The target, a lipoprotein from Sphingopyxis (possibly just one domain of it): MSRVKAAVAIAIALLFSGCTDFPRDPANSLDKIRASGTIRVGTEQDLPPEARTLVEQVETAAGAKAELRRGALEPLLDKLETGEIDLVVAPFTKKTPWATMSALSPPVRTEGQGEQTVEWRAAMRSGENRWIMLVETSARKVARPKAAP

The starting design, a 68-residue minibinder: DDDFEYDFSKYELSKSMKKSIKKAKIIHKILVEILKEEGEYSEKSAKKLKNFLYKTLYLKWKSILLNN

Folding the sequences together gives this model.
Amino acid sequence: MSRVKAAVAIAIALLFSGCTDFPRDPANSLDKIRASGTIRVGTEQDLPPEARTLVEQVETAAGAKAELRRGALEPLLDKLETGEIDLVVAPFTKKTPWATMSALSPPVRTEGQGEQTVEWRAAMRSGENRWIMLVETSARKVARPKAAP
Amino acid sequence: DDDFEYDFSKYELSKSMKKSIKKAKIIHKILVEILKEEGEYSEKSAKKLKNFLYKTLYLKWKSILLNN
Repeated sequence: MSRVKAAVAIAIALLFSGCTDFPRDPANSLDKIRASGTIRVGTEQDLPPEARTLVEQVETAAGAKAELRRGALEPLLDKLETGEIDLVVAPFTKKTPWATMSALSPPVRTEGQGEQTVEWRAAMRSGENRWIMLVETSARKVARPKAAP
Repeated sequence: DDDFEYDFSKYELSKSMKKSIKKAKIIHKILVEILKEEGEYSEKSAKKLKNFLYKTLYLKWKSILLNN
């Protein structure tokens, strides 16, 4: 046990140290959202409680307010990838390949059974790493009903 | 800690990020051998170590990406 714990501590130090360079976000989505104070959020329908909480967490983390826009999923995902909107919040099926051009958050709500199962997630524009990380972090907070110390 | 696996495929990965993931995979193999030597190996313990190493990268990258 102590040998394993010592090895893990060394491993953490090795992984946490060193320089990492990141590609620049091509559209600078997070910077633009912070500057405008607005997050353009596409939805198909009214958001269930967990999805509303996700949007609220994203608002807090970004320092901006959500502006909801109603539409069908495929057109919303098209607008997301052109940069017309910043976020899509929707129920996705297990066969999410149709939305693979977008980055997806962890699920914040699961509904249904078997092949009818849908997972409520946020979708973000591909390549916008800073924006994606902000939304993923927010989704992980919502998806944990008990906060870890 | 959350229940979700750390998956980096949604990000645009730089060469340095890919190298860090590769380094984490090598470290995981070494730690698994130490688990075996200590009689503590299981698929569960090996998976927990892998998730912990990836969480370390995630937290580092979150700090860099969101605090700059």

The site combined the target's hydrophobic N-terminal helix, the following loop around Phe22, and a later helix bearing Met133, Glu136 and Arg140. The binder's two helices gripped the N-terminal helix, and the second continued across the target's Phe22 and Met133. The binder's opening loop ran along the later helix. Every structure and binding outcome described here came from computation, with no experimental measurement.

Round 1 made the mutation S20D, and computed binding went up. Ser20, in the binder's first helix, had only grazed target Leu15, whereas aspartate formed a hydrogen bond with target Thr20. Carboxylates are good hydrogen-bond acceptors, so this link plausibly contributed, although contacts also shifted elsewhere. The variant became the working design.

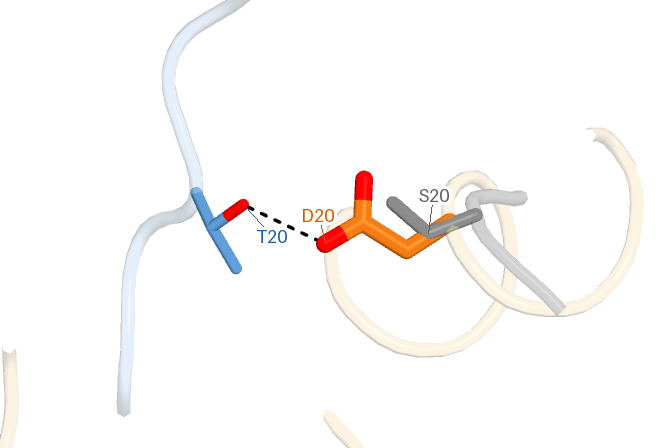
S20D beside target Thr20, with the old side chain in gray, the new one in orange and the target in blue. Throughout, dashed lines are the polar contacts of just the one model drawn; the text goes by what most predictions agree on, which may be fewer bonds.

Round 2 combined F4L, Y11E, E37F and K60R, which were predicted to impair binding severely. The variant could not be placed reliably on the target and was dropped. Binder Tyr11 had hydrogen-bonded to target Glu136, which a glutamate might repel, and binder Glu37 had formed a salt bridge with target Arg3, which phenylalanine cannot do. Both remained only possible causes.

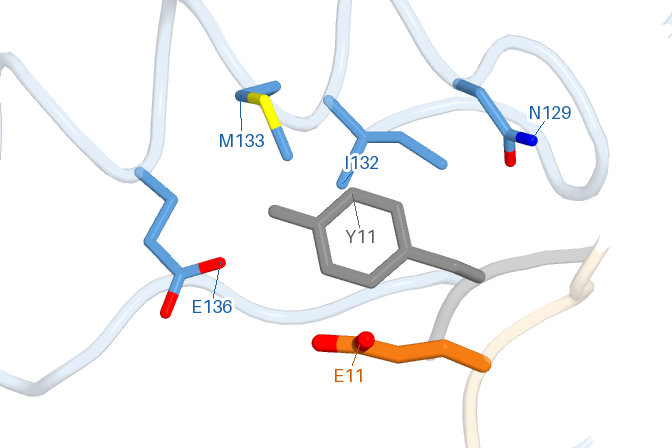
Y11E laid onto the earlier design's pose, near target Asn129, Ile132, Met133 and Glu136.

In round 3, S14N lowered computed binding. The new loop asparagine kept serine's hydrogen bond to the backbone of target Asp21 but lost contact with target Pro23, and binder Phe4 and Tyr58 lost hydrogen bonds farther away. The larger side chain may have nudged the binder out of position, and Ser14 was retained.

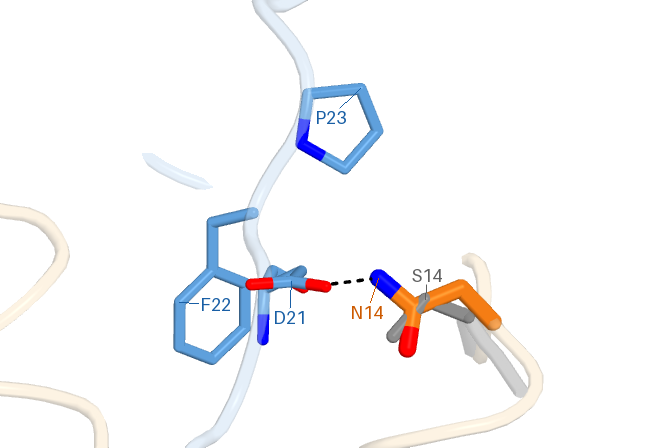
S14N with target Asp21, Phe22 and Pro23.

Round 4 tried F4E, D20S and K62E, and computed binding fell. Binder position 4 traded packing against the target's Pro106, Pro107 and Ala143 for salt bridges with its Arg140 and Arg144, while binder Glu62 gained a hydrogen bond to target Thr137. D20S undid round 1, which made it a reasonable suspect. None of the three was kept.

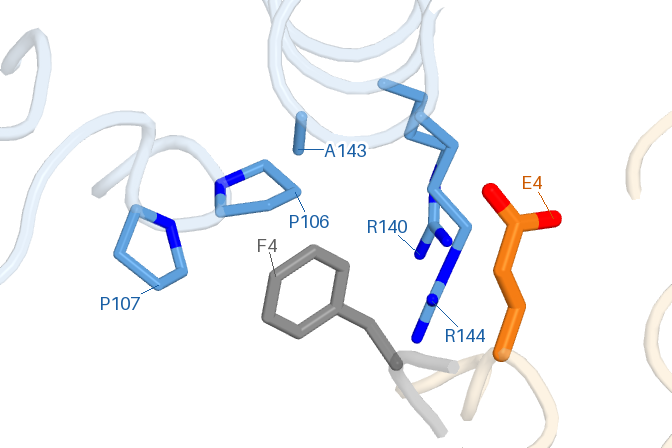
F4E among target Pro106, Pro107, Arg140, Ala143 and Arg144.

Round 5 brought K10F, E12R, D20E and L66N, a set predicted to impair binding. Binder Arg12 found new packing, and binder Glu20 still bonded to target Thr20. However, K10F removed a salt bridge to target Glu136, and L66N gave up contact with target Arg130, Met133 and Leu134. Those losses probably outweighed the gains, and the working design stood.

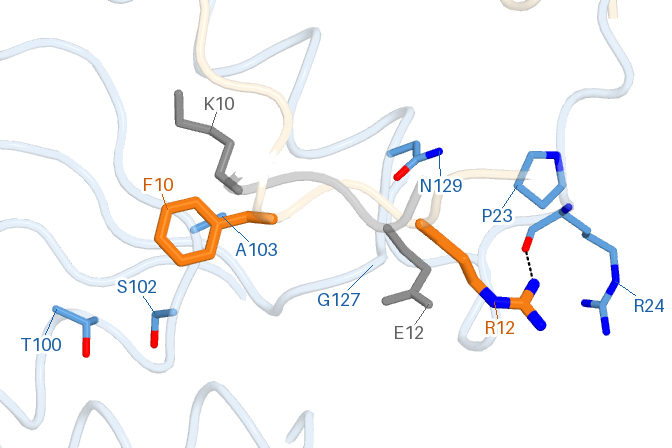
K10F and E12R near target Pro23, Ser102, Ala103, Gly127 and Asn129.

Round 6 introduced F4E, E12K, Y58F and W61F, and computed binding rose. In the binder's loop, Glu4 formed a salt bridge with target Arg140, and Lys12 reached target Gly127. In its second helix, Phe58 lacked tyrosine's hydrogen bonds but lay against target Met133, Glu136 and now Arg140, while Phe61 preserved the contact with target Phe22. Plain aromatic rings apparently sufficed on this surface, though no single mutation could be credited. All four entered the working design, including F4E, which had been discarded in different company in round 4.

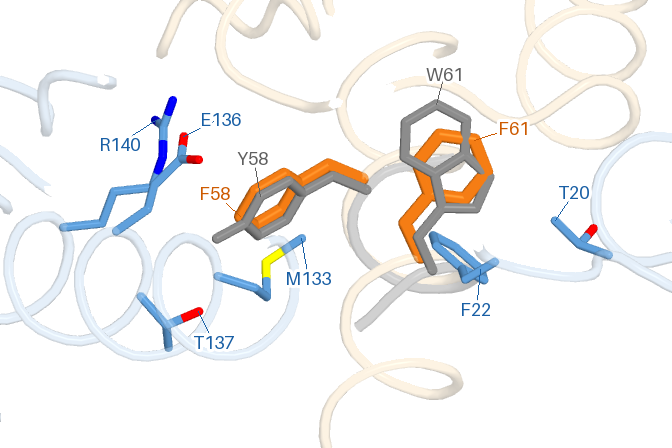
Y58F and W61F with target Thr20, Phe22, Met133, Glu136, Thr137 and Arg140.

With F52W, F58N and F61Q in round 7, computed binding dropped sharply. No trustworthy bound arrangement emerged, and the set was rejected. The three binder phenylalanines had covered target Val8, Ile12, Met133 and Phe22. Polar amides would be poor partners for such greasy surfaces, and tryptophan may have been too bulky at position 52.

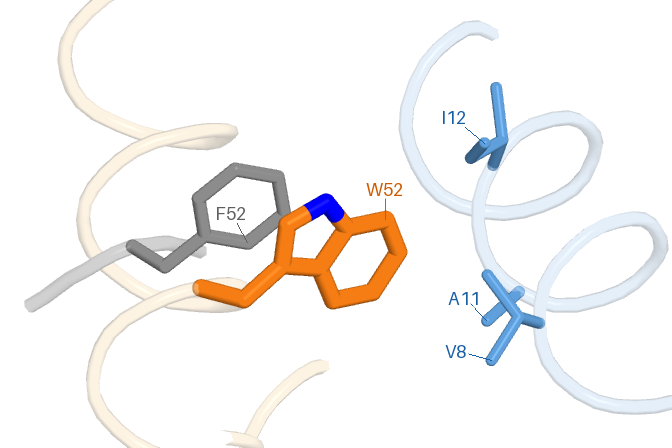
F52W superimposed on the earlier design's pose, beside target Val8, Ala11 and Ile12.

Round 8 tested Y6Q, E40D and L66R, which were predicted to impair binding greatly. Binder Gln6 replaced ring packing on target Arg140 with hydrogen bonds to that arginine and target Glu136, while binder position 40 stayed peripheral. Binder Arg66 held none of leucine's contacts. Lost packing at positions 6 and 66 was a likely explanation, and the mutations were set aside.

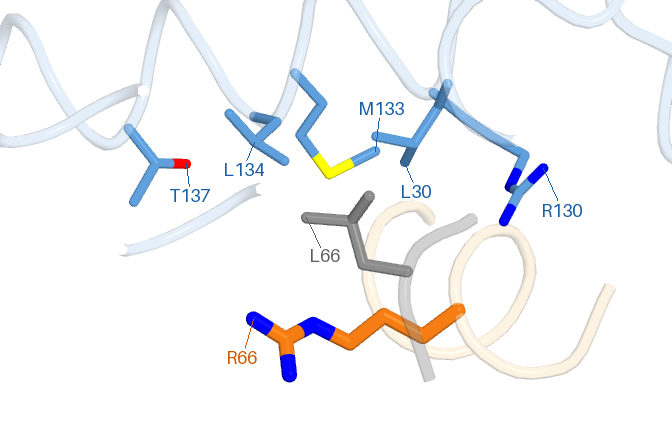
L66R near target Leu30, Arg130, Met133, Leu134 and Thr137.

In round 9, Y6F, D20E and I34V left computed binding about level. Binder Phe6 still rested on target Arg140, suggesting that the ring mattered more than the hydroxyl, and binder Val34 met target Val4 and Ala7. Binder Glu20 lost the hydrogen bond to target Thr20, so that bond was either dispensable here or offset by new packing elsewhere. The working design did not change.

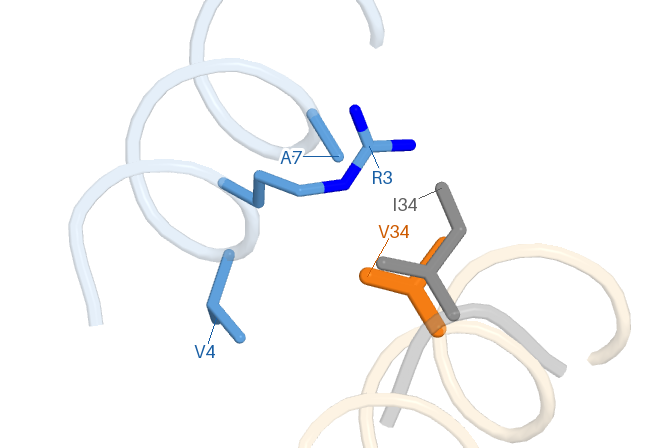
I34V beside target Arg3, Val4 and Ala7.

Round 10 made L31F, E38R, L49S and F61M, and computed binding went down. Binder Met61 still reached target Phe22, but the other three new residues made no lasting contact. L31F lost packing on target Ala7, and E38R replaced a salt-bridge partner of target Arg3 with a like charge. The grip on the target's N-terminal helix seemed to loosen, and the variant was discarded.

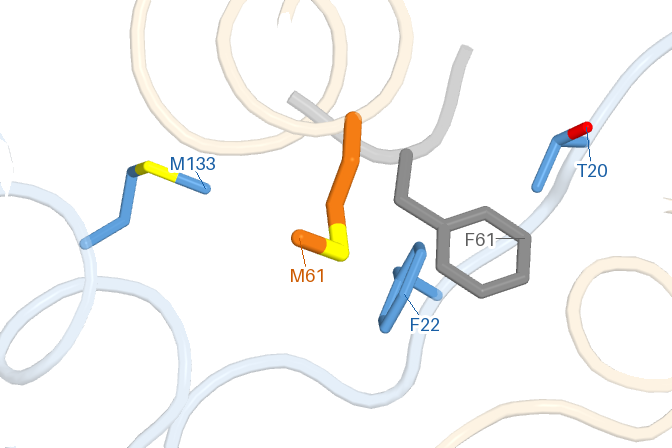
F61M with target Thr20, Phe22 and Met133.

Round 11 tried E40L alone, with no appreciable effect on predicted binding. Both glutamate and leucine merely brushed target Val4 from the loop between the binder's helices. Added hydrophobicity presumably had too little surface to work against, and Glu40 stayed.

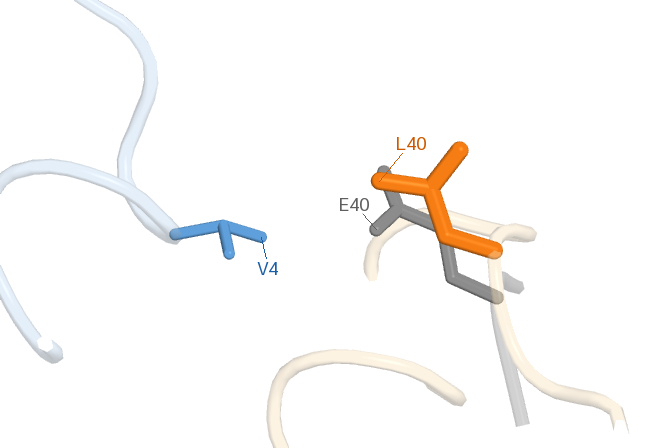
E40L beside target Val4.

Round 12 combined E4R, L13Q and T56I, which were predicted to improve binding. Binder Arg4 lay against target Pro106 and Pro107 and hydrogen-bonded to the target backbone at Pro107, Ala139, Arg140 and Val142. Arginine's long stem and donor-rich tip suit that double role, which may have offset the nearby positive charge of target Arg144. The salt bridge to target Arg140 passed to binder Asp2. Binder Ile56 added target Ile12 to its hydrophobic partners, while binder Gln13 stayed off the interface. Positions 4 and 56 were thus the likelier contributors, and all three mutations were carried forward.

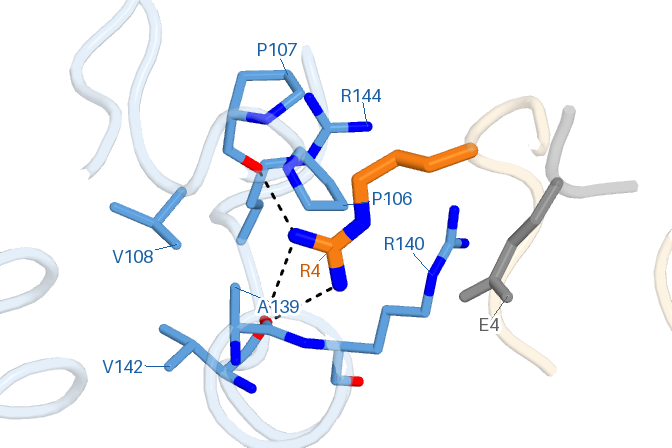
E4R among target Pro106, Pro107, Val108, Ala139, Arg140, Val142 and Arg144.

After E37R, F52D and L66V in round 13, computed binding declined. Binder Arg37 could not pair with target Arg3, binder Asp52 abandoned the hydrophobic target residues Val8 and Ile12, and the shorter binder Val66 reached only target Met133. Any of these losses could have mattered, and none of the mutations was adopted.

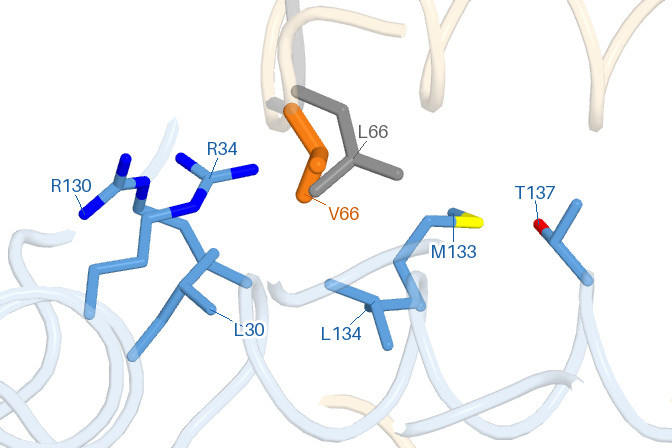
L66V near target Arg130, Met133, Leu134 and Thr137.

Round 14 introduced R4V, Y6E, K10I and L53I, and computed binding fell steeply. The bound position was too uncertain for new contacts to be read. On chemical grounds, valine could not reproduce binder Arg4's side-chain hydrogen bonds, nor isoleucine binder Lys10's salt bridge to target Glu136. With Tyr6 also gone, the binder's loop may have lost several anchors at once. The working design was kept.

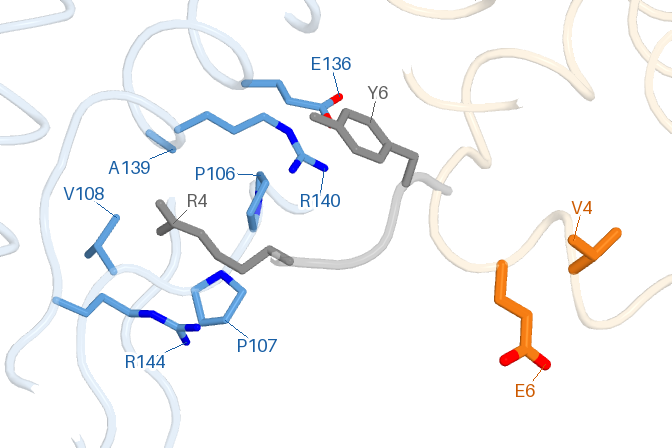
R4V and Y6E laid onto the earlier design's pose, near target Pro106, Pro107, Glu136, Arg140 and Arg144.

Round 15 tested E40L, F58Y and I64E, together predicted to impair binding severely. Binder Tyr58 regained a hydrogen bond to target Thr137 but left target Arg140, and binder Glu64 kept target Phe22 but lost target Thr20. E40L had been neutral alone, and tyrosine had served at position 58 before, so suspicion fell on the charge that I64E placed against an aromatic ring. That cause was not isolated, and all three were dropped.

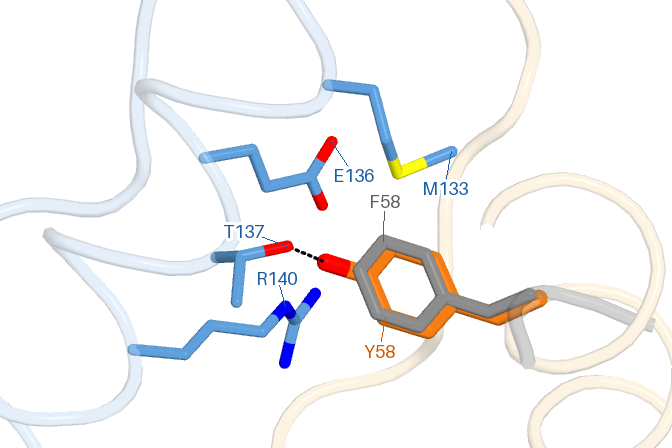
F58Y with target Met133, Glu136, Thr137 and Arg140.

In round 16, Y6E, K23T and L66M sent computed binding far down. Binder Glu6 made no stable contact, despite the attraction one might expect to target Arg140. Binder Thr23 lacked lysine's hydrogen bond to the backbone of target Leu14, and binder Met66 missed target Leu134. Binder Asp2 also lost its salt bridge, suggesting damage spread over several regions. The set was not retained.

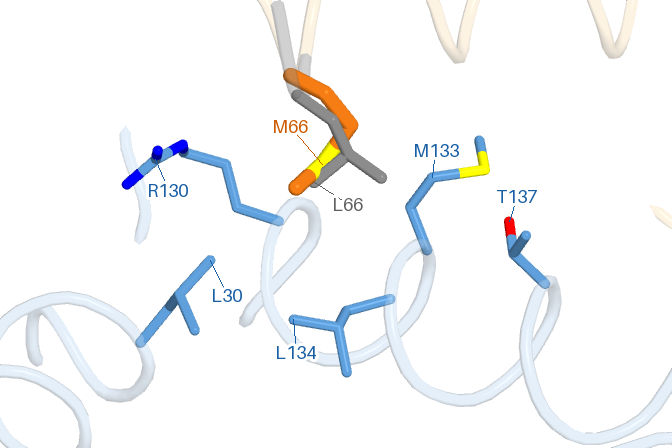
L66M near target Leu30, Arg130, Met133, Leu134 and Thr137.

Round 17 made R4M, S16R and A24G, which lowered computed binding. Binder Met4 still packed against the target but made none of arginine's hydrogen bonds, and binder Arg16 lost serine's bond to the backbone of target Asp21. Binder position 24 remained marginal, so the missing hydrogen bonds offered the simplest explanation. These mutations were also left out.

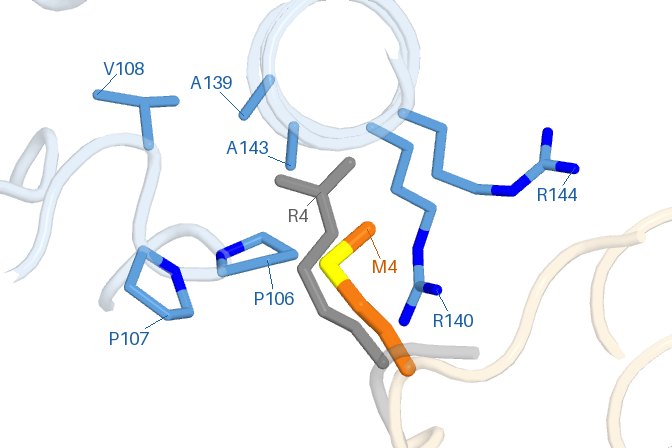
R4M among target Pro106, Pro107, Arg140, Ala143 and Arg144.

The best design overall was the working design from round 12. It differed from the start by F4R, E12K, L13Q, S20D, T56I, Y58F and W61F, had a confidently modelled interface, and was predicted to bind far better.

Its sequence: DDDREYDFSKYKQSKSMKKDIKKAKIIHKILVEILKEEGEYSEKSAKKLKNFLYKILFLKFKSILLNN

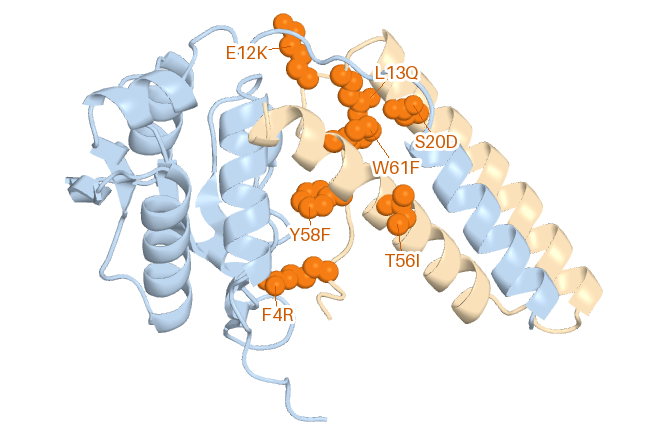
The whole final complex, with the target in pale blue, the binder in pale orange and side chains that differ from the start as orange spheres.

Taken together, the predictions favored a hydrophobic helical face with well-placed polar groups around it. The binder's Ile27, Leu31, Phe52, Leu53 and Ile56 covered the target's N-terminal helix, while its Phe58, Phe61, Ile64, Leu65 and Leu66 covered the surface around target Phe22 and Met133. In the binder's loop, the favored residues were arginine at 4 to reach the target backbone, an aromatic ring at 6 against target Arg140, and Lys10 and Tyr11 beside target Glu136. Small serines at binder positions 14 and 16 and aspartate at 20 suited the target's Thr20 and Asp21, and the binder's glutamates at 37 and 38 complemented target Arg3.

The predictions disfavored variants that put polar or charged side chains on the hydrophobic face, replaced binder Leu66, reversed the charges facing target Arg3, or stripped the binder's loop of its anchors. Most of those lessons rested on grouped mutations. The isolated evidence was narrower: computed binding was indifferent to leucine or glutamate at binder position 40, and preferred serine to asparagine at 14 and aspartate to serine at 20.